# Side-chain changes in a nanobody modelled against a Branchiostoma retinoic acid-binding protein 2-like sequence

The target was cellular retinoic acid-binding protein 2-like from Branchiostoma, or possibly one domain of it.

Target sequence: MPFDLAEFNGTWRLSRHENYREFLRKIGIPEECVAGALEVTTEAEVTQEDDVITWTGTTGAQKAVSSFRLGEEFEEEHLGGKKKVMYRWEENSLVSSYQDWDGTGLKVTITRQLQGDTLDLTMTAGDVTCHVQSVRC

Starting nanobody (VHH): QVKLQESGGGLVQPGGSLRLSCASSVPLRKLKSTGWYRQAPGKQRELVAGIKRDGKTKYADSVKGRFTISRDDAKNTVFLQMNSLTTEDTAVYYCNAGLPYFEGQLEYWGQGTQVTVSS

The predicted pose of the binder on its target:
């Protein structure tokens, strides 16, 4: 069954979260920035050409673009600089894994499950796990 | 609370110069990019200049050769040197910064500083 990444397209507003503040602190989001992350709305544009996926996330004037192949490690721009990441499909989930988020061996994993107009994220940094839900708006 | 505080605006004659400063309460090394936007009365806000963490810059065509963006990480401050000013540069200038995380972005704006070019 082919999967259509275009189902991630849209504007997503964070609607609820559990343990998200602890996760944000664990990955090094400055304390001053935490409150803003709890109320974010982001536009996602996902395209695929052959086996190359391009994900563009936009908030206002700020844009982040990643181009990647599933199962292949690449560098993605994040807090503090570029970070090595690999994306994979696992059943109904798009999973990204960072083996060393901050140079100390901190592992980070983001599991994304799309259910209609609801995007559910399970995010783990070391021993800290959070759950975040966003809704299409 | 994240603060971007602009300073250095004011009244200047055509052909003059101004230097704008944007002080950040968050270390600049944590930010992906910082930059300056401006909005003249009755117009949309437009990019003036941007500088990335790696030092790469970009400029609007209308300011190339006249404006220079720079950063001082020790002072957590981004600067915009504006030379050869014309009345068309009159606008409120805003500092903007982004903090990327995963597939999202956090965006921050300053309150703005007025630049008026008038003879």

The site on the target brought together helical residues between Y20 and A37, strand residues such as W55, Q62 and E77, and loop residues including L79 and G80. Both chains are numbered sequentially, without an antibody numbering scheme. All structures and binding effects, however plausible, were computed rather than measured. Each mutant was made from, and compared with, the best design so far, called the template.

## 1. L31F/G104A

With L31F/G104A, predicted binding went up, and the mutant became the template. In CDR3, glycine 104 had only grazed target T42, whereas alanine's methyl group rested against it. CDR1 position 31 had no lasting target contact as either residue. The added packing may have helped, but neither change was tested alone.

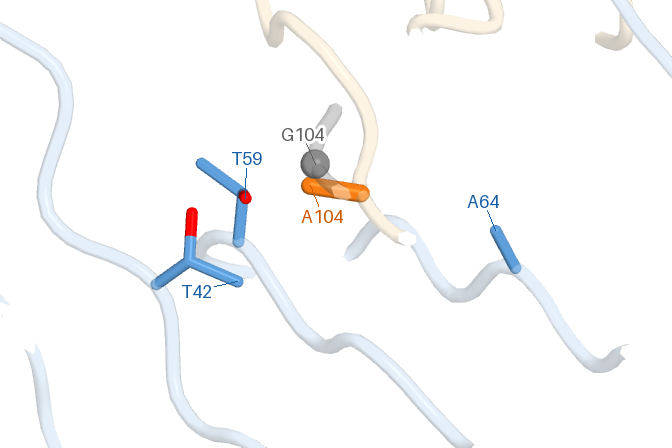
G104A near target T42, T59 and A64, with the old side chain gray, the new one orange and target residues blue. In every panel, a dashed line is a polar contact in that particular model; the text follows the consensus of the predictions, so the two can differ.

## 2. E103D

Once E103D was introduced, the template was outperformed in predicted binding, and the change was kept. The CDR3 glutamate had lain against target W55 and formed a salt bridge with target R112. Aspartate kept the bridge and packed against R112 instead, while binder Q105 gained a hydrogen bond to the target G57 backbone. The shorter acid may have seated the loop better, although some neighbouring contacts were lost.

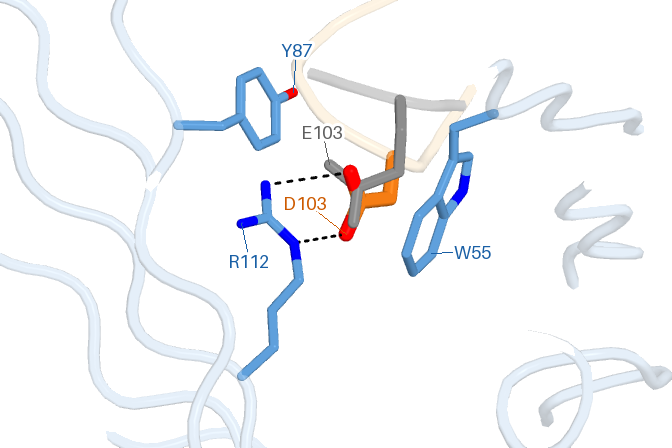
E103D with target W55, Y87 and R112.

## 3. F102V

Set against the template, F102V was a far weaker predicted binder and was dropped. The CDR3 phenylalanine had occupied a hydrophobic pocket formed by target F23, I27, Y98, W101, V108 and I110. The mutant could not be placed reliably on the target. Valine, though also nonpolar, was probably too small to span this pocket.

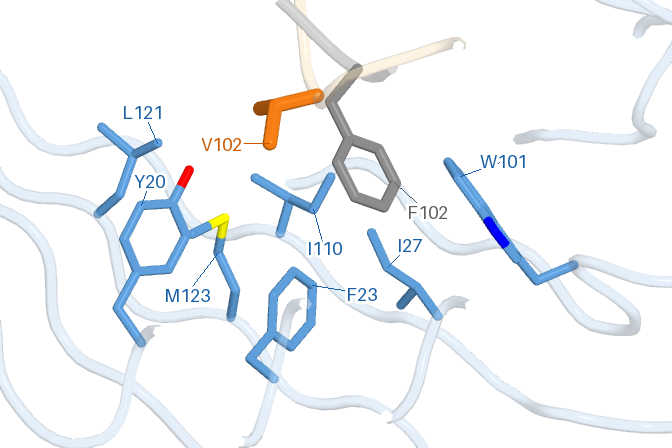
F102V among target residues including F23, I27, W101 and I110.

## 4. F102Y

F102Y greatly diminished predicted binding and was not retained. Tyrosine kept the backbone hydrogen bond to target H78 and added a bond to target Y20. It still touched target F23 and I110 and reached M123, but left I27, Y98, W101 and V108. The hydroxyl apparently shifted the ring, at a cost that the new hydrogen bond did not repay.

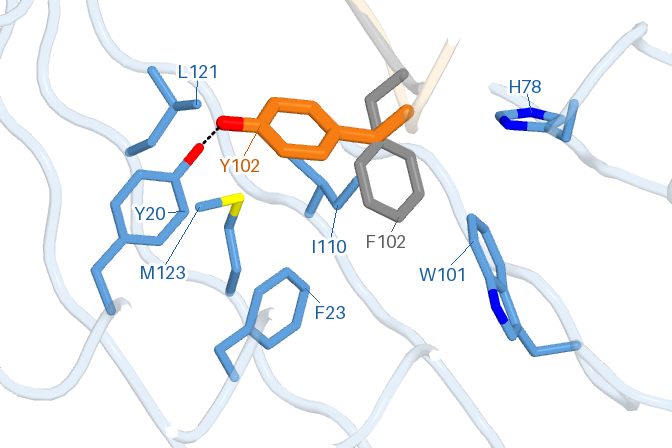
F102Y with target Y20, F23, H78, I110 and M123.

## 5. Y101E/D103E

With Y101E/D103E, predicted binding fell sharply, and the template stood. Binder Y101 had covered target L24, I29 and A37, while binder D103 paired with target R112. No dependable bound arrangement emerged for the mutant. Restoring glutamate at 103 reversed a favourable change, and a charge at 101 probably suited its nonpolar surroundings poorly, but the two effects were not separated.

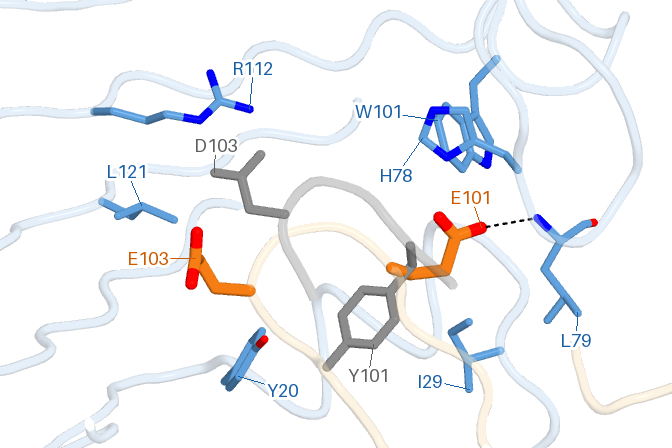
Y101E/D103E near target Y20, I29, L79 and R112.

## 6. E107L

After E107L, the template remained much the better predicted binder. The CDR3 glutamate had run alongside target G60, A61 and Q62, hydrogen bonding to the backbone of the latter two. With leucine, the complex could not be modelled with confidence. A hydrocarbon side chain cannot make such bonds, which may explain the loss.

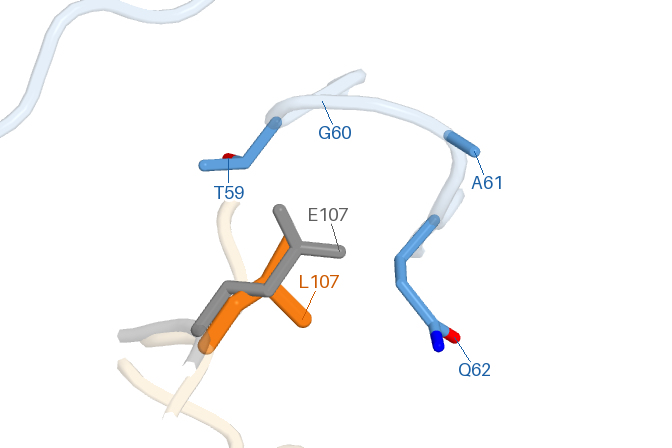
E107L beside target T59, G60, A61 and Q62.

## 7. E107Y

E107Y, compared with the template, was a much weaker predicted binder and was discarded. Glutamate's bonds to the target A61 and Q62 backbone gave way to an unresolved binding mode. Tyrosine can form hydrogen bonds, but its rigid ring and single hydroxyl seemingly could not stand in for a flexible carboxylate.

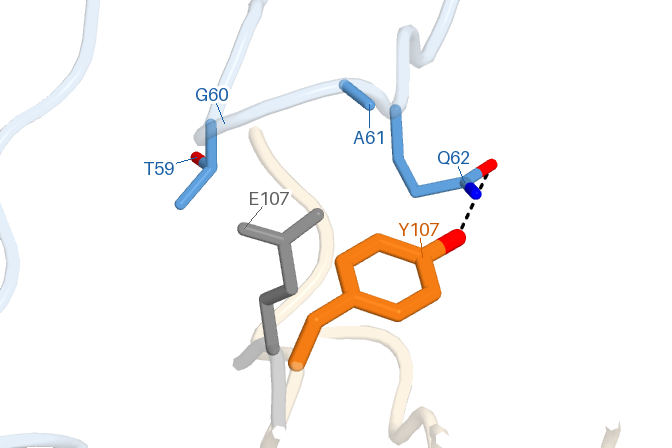
E107Y beside target T59, G60, A61 and Q62.

## 8. V26W

V26W diminished predicted binding and was set aside. The CDR1 valine had touched target E32; tryptophan also hydrogen bonded to it and reached target P30. Elsewhere, binder K30 lost target P30 and binder L99 lost target L79, while CDR3 gained contacts around target H78. The bulky ring may have displaced its neighbours, so a richer local contact brought no net benefit.

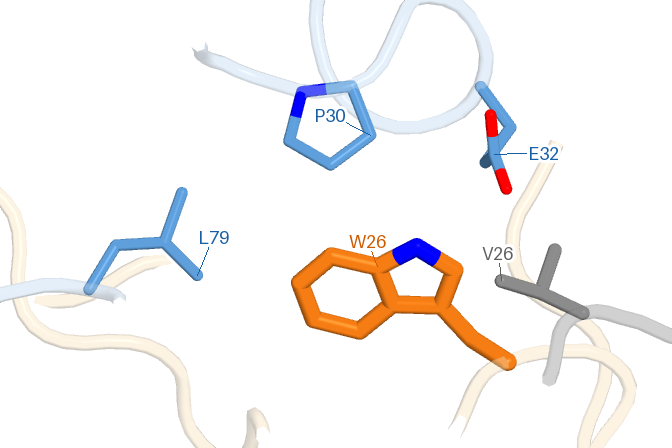
V26W with target P30, E32 and L79.

## 9. R53Y

With R53Y, predicted binding rose markedly, giving a new template. In the outgoing template, this CDR2 arginine had touched only target G80. Tyrosine lay across target E77, G80 and G81 and hydrogen bonded to E77. Binder K30 and K32 also gained backbone hydrogen bonds to target G80 and L79, respectively. Glycines leave the backbone exposed, which probably suited a flat ring and helped CDR1 settle alongside.

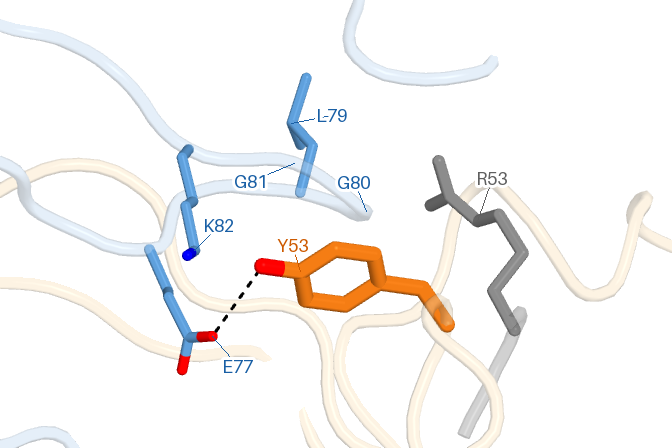
R53Y with target E77, L79, G80, G81 and K82.

## 10. K52R/N96S

Against K52R/N96S, the template was the better predicted binder and was retained. Arginine at CDR2 position 52 preserved lysine's salt bridge with target E77. In CDR3, asparagine 96 had hydrogen bonded to target Q62, which the shorter serine scarcely reached. That lost bond was a possible cause, though the paired changes prevented attribution.

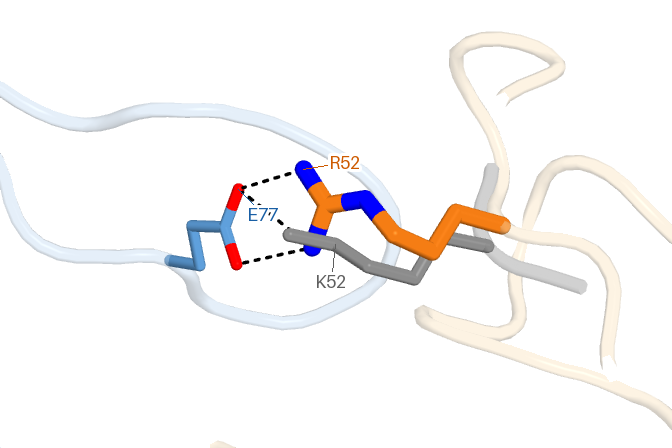
K52R with target E77.

## 11. K30L

Relative to the template, K30L was a weaker predicted binder and was not adopted. Like the CDR1 lysine, leucine touched target P30 and made a backbone hydrogen bond with target G80. However, binder K32 lost its backbone bond to target L79, and binder L99 left target P30. The cost may therefore have been indirect.

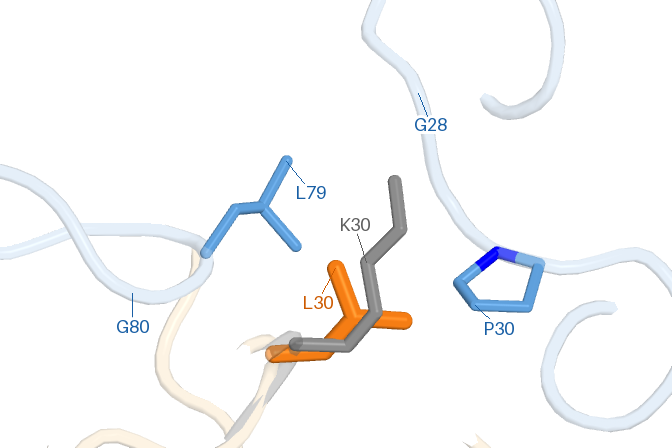
K30L near target G28, P30, L79 and G80.

## 12. S33Y

S33Y reduced predicted binding, leaving the template in place. Both serine and tyrosine at this CDR1 position made only glancing contact with target Q62. The larger side chain added no interaction, and the contacts did not explain the decline.

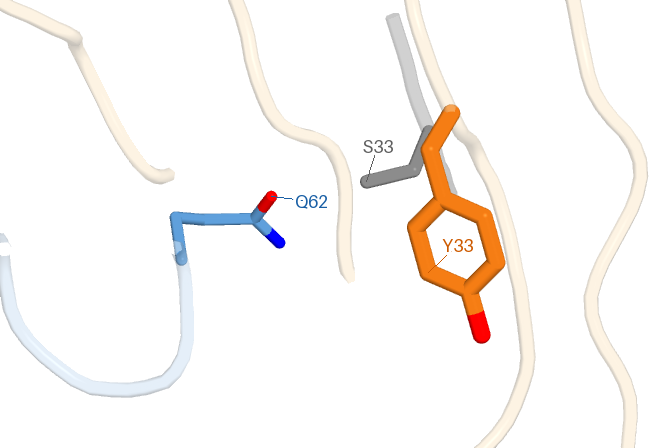
S33Y near target Q62.

## 13. Y101Q

With Y101Q, predicted binding dropped steeply, and tyrosine was kept. The CDR3 ring had rested on target L24 and I29, whereas glutamine reached only L24. CDR1 also lost its backbone bonds to target L79 and G80 and the salt bridge from binder K32 to target E77. Even an uncharged polar side chain thus seemed a poor substitute for the ring on this hydrophobic patch.

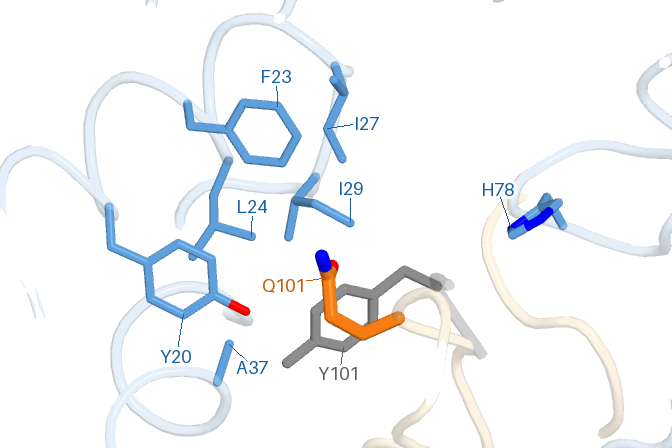
Y101Q among target residues including Y20, L24, I29 and A37.

## 14. P100Q

On introducing P100Q, the template was surpassed in predicted binding, and the mutant replaced it. The CDR3 proline had offered a backbone hydrogen bond with target L79. Glutamine preserved this, packed against target A64 and bonded to the target E77 backbone. Binder Y101 gained a bond to the target A37 backbone, and binder R29 replaced K30 as the partner of target G80. The longer polar side chain probably gained enough to offset the loss of binder N96's bond to target Q62.

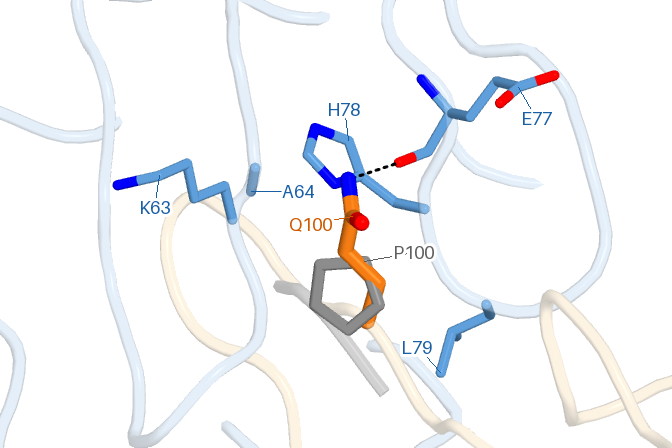
P100Q with target K63, A64, E77, H78 and L79.

## 15. Y101R

Measured only in the models, Y101R was a far weaker binder than the template and was rejected. Arginine hydrogen bonded to target Y20 but gave up tyrosine's packing against target L24, I29 and A37 and its bond to the A37 backbone. CDR1 again lost backbone bonds to target L79 and G80. As with glutamate and glutamine, the likely deficit was aromatic cover of the helical surface.

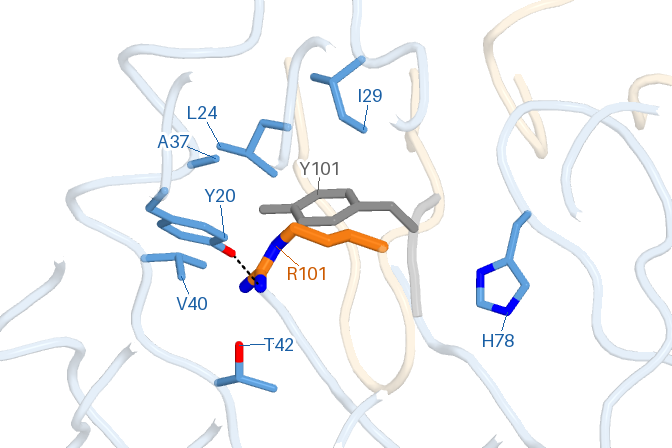
Y101R among target residues including Y20, L24, I29 and A37.

## 16. Q105V

Q105V lowered predicted binding and was not carried forward. Both CDR3 residues touched target Q62 and bonded through their backbone to target T59. Further away, binder K32 lost its packing and salt bridge with target E77. Branched valine may have altered the loop's seating, but the local contacts gave no explanation.

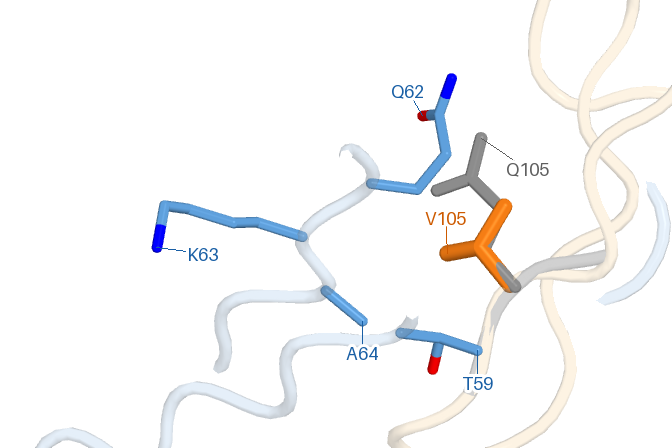
Q105V with target T59, Q62, K63 and A64.

## 17. Y53L

With Y53L, predicted binding went down, and the template was unchanged. Leucine retained contact with target G80 but lost tyrosine's contacts with target G81 and E77, including the hydrogen bond. Binder K32 also lost its salt bridge to E77. Since arginine had likewise reached only G80 when it was replaced, the combination of ring and hydroxyl appeared to matter.

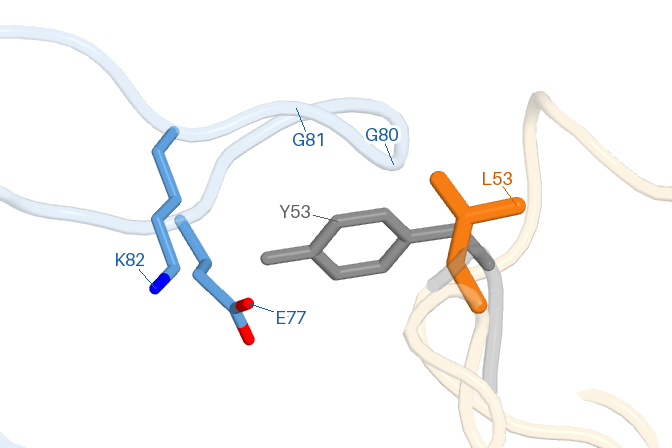
Y53L with target E77, G80, G81 and K82.

## 18. D103N/Y108Q

Against D103N/Y108Q, the template was by far the better predicted binder and was kept. In this template, binder D103 hydrogen bonded to target W55 and touched target G57, without its earlier salt bridge. Asparagine instead packed against W55 and bonded to target R112. Glutamine at CDR3 position 108 lost tyrosine's contact with target C33, and binder K32 parted from target E77. Removing the charge, the ring or both could have been responsible.

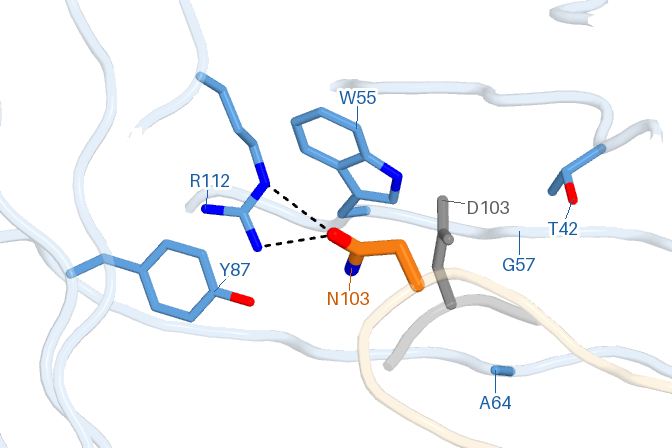
D103N among target residues including W55, G57 and R112.

## What the predictions favor

The best design was mutant 14, which carried L31F/R53Y/P100Q/E103D/G104A and was predicted to bind far better than the starting nanobody, with a confidently modelled interface.

Final sequence: QVKLQESGGGLVQPGGSLRLSCASSVPLRKFKSTGWYRQAPGKQRELVAGIKYDGKTKYADSVKGRFTISRDDAKNTVFLQMNSLTTEDTAVYYCNAGLQYFDAQLEYWGQGTQVTVSS

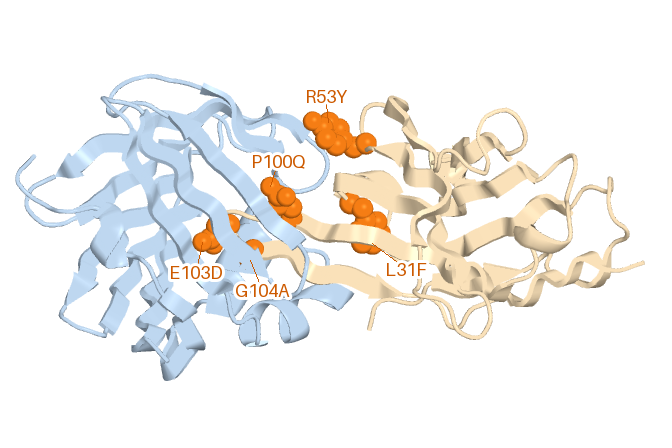
The final complex, with the target pale blue, the binder pale orange and side chains differing from the start as orange spheres.

The predictions favored two adjacent aromatic residues in CDR3: F102 in the pocket lined by target F23, I27, Y98, W101 and I110, and binder Y101 over target L24, I29 and A37. Around these, they favored polar partners: glutamine at binder position 100 for the target E77 backbone, aspartate over glutamate at 103 near target W55 and R112, and glutamate at 107 beside target Q62.

A second anchor lay at target E77 to G81. Here the models preferred tyrosine at binder position 53, accompanied by salt bridges from binder K32 and K52 to E77 and by CDR1 backbone bonds to target L79 and G80. Binder F31 and A104 were supported only as a pair.

The predictions disfavored shrinking or hydroxylating binder F102, replacing binder Y101 with glutamine or a charged residue, and placing leucine or tyrosine at 107. They also disfavored large rings at binder positions 26 and 33, leucine at 30 or 53, and valine at 105. A new hydrogen bond was not enough when it came at the expense of established packing.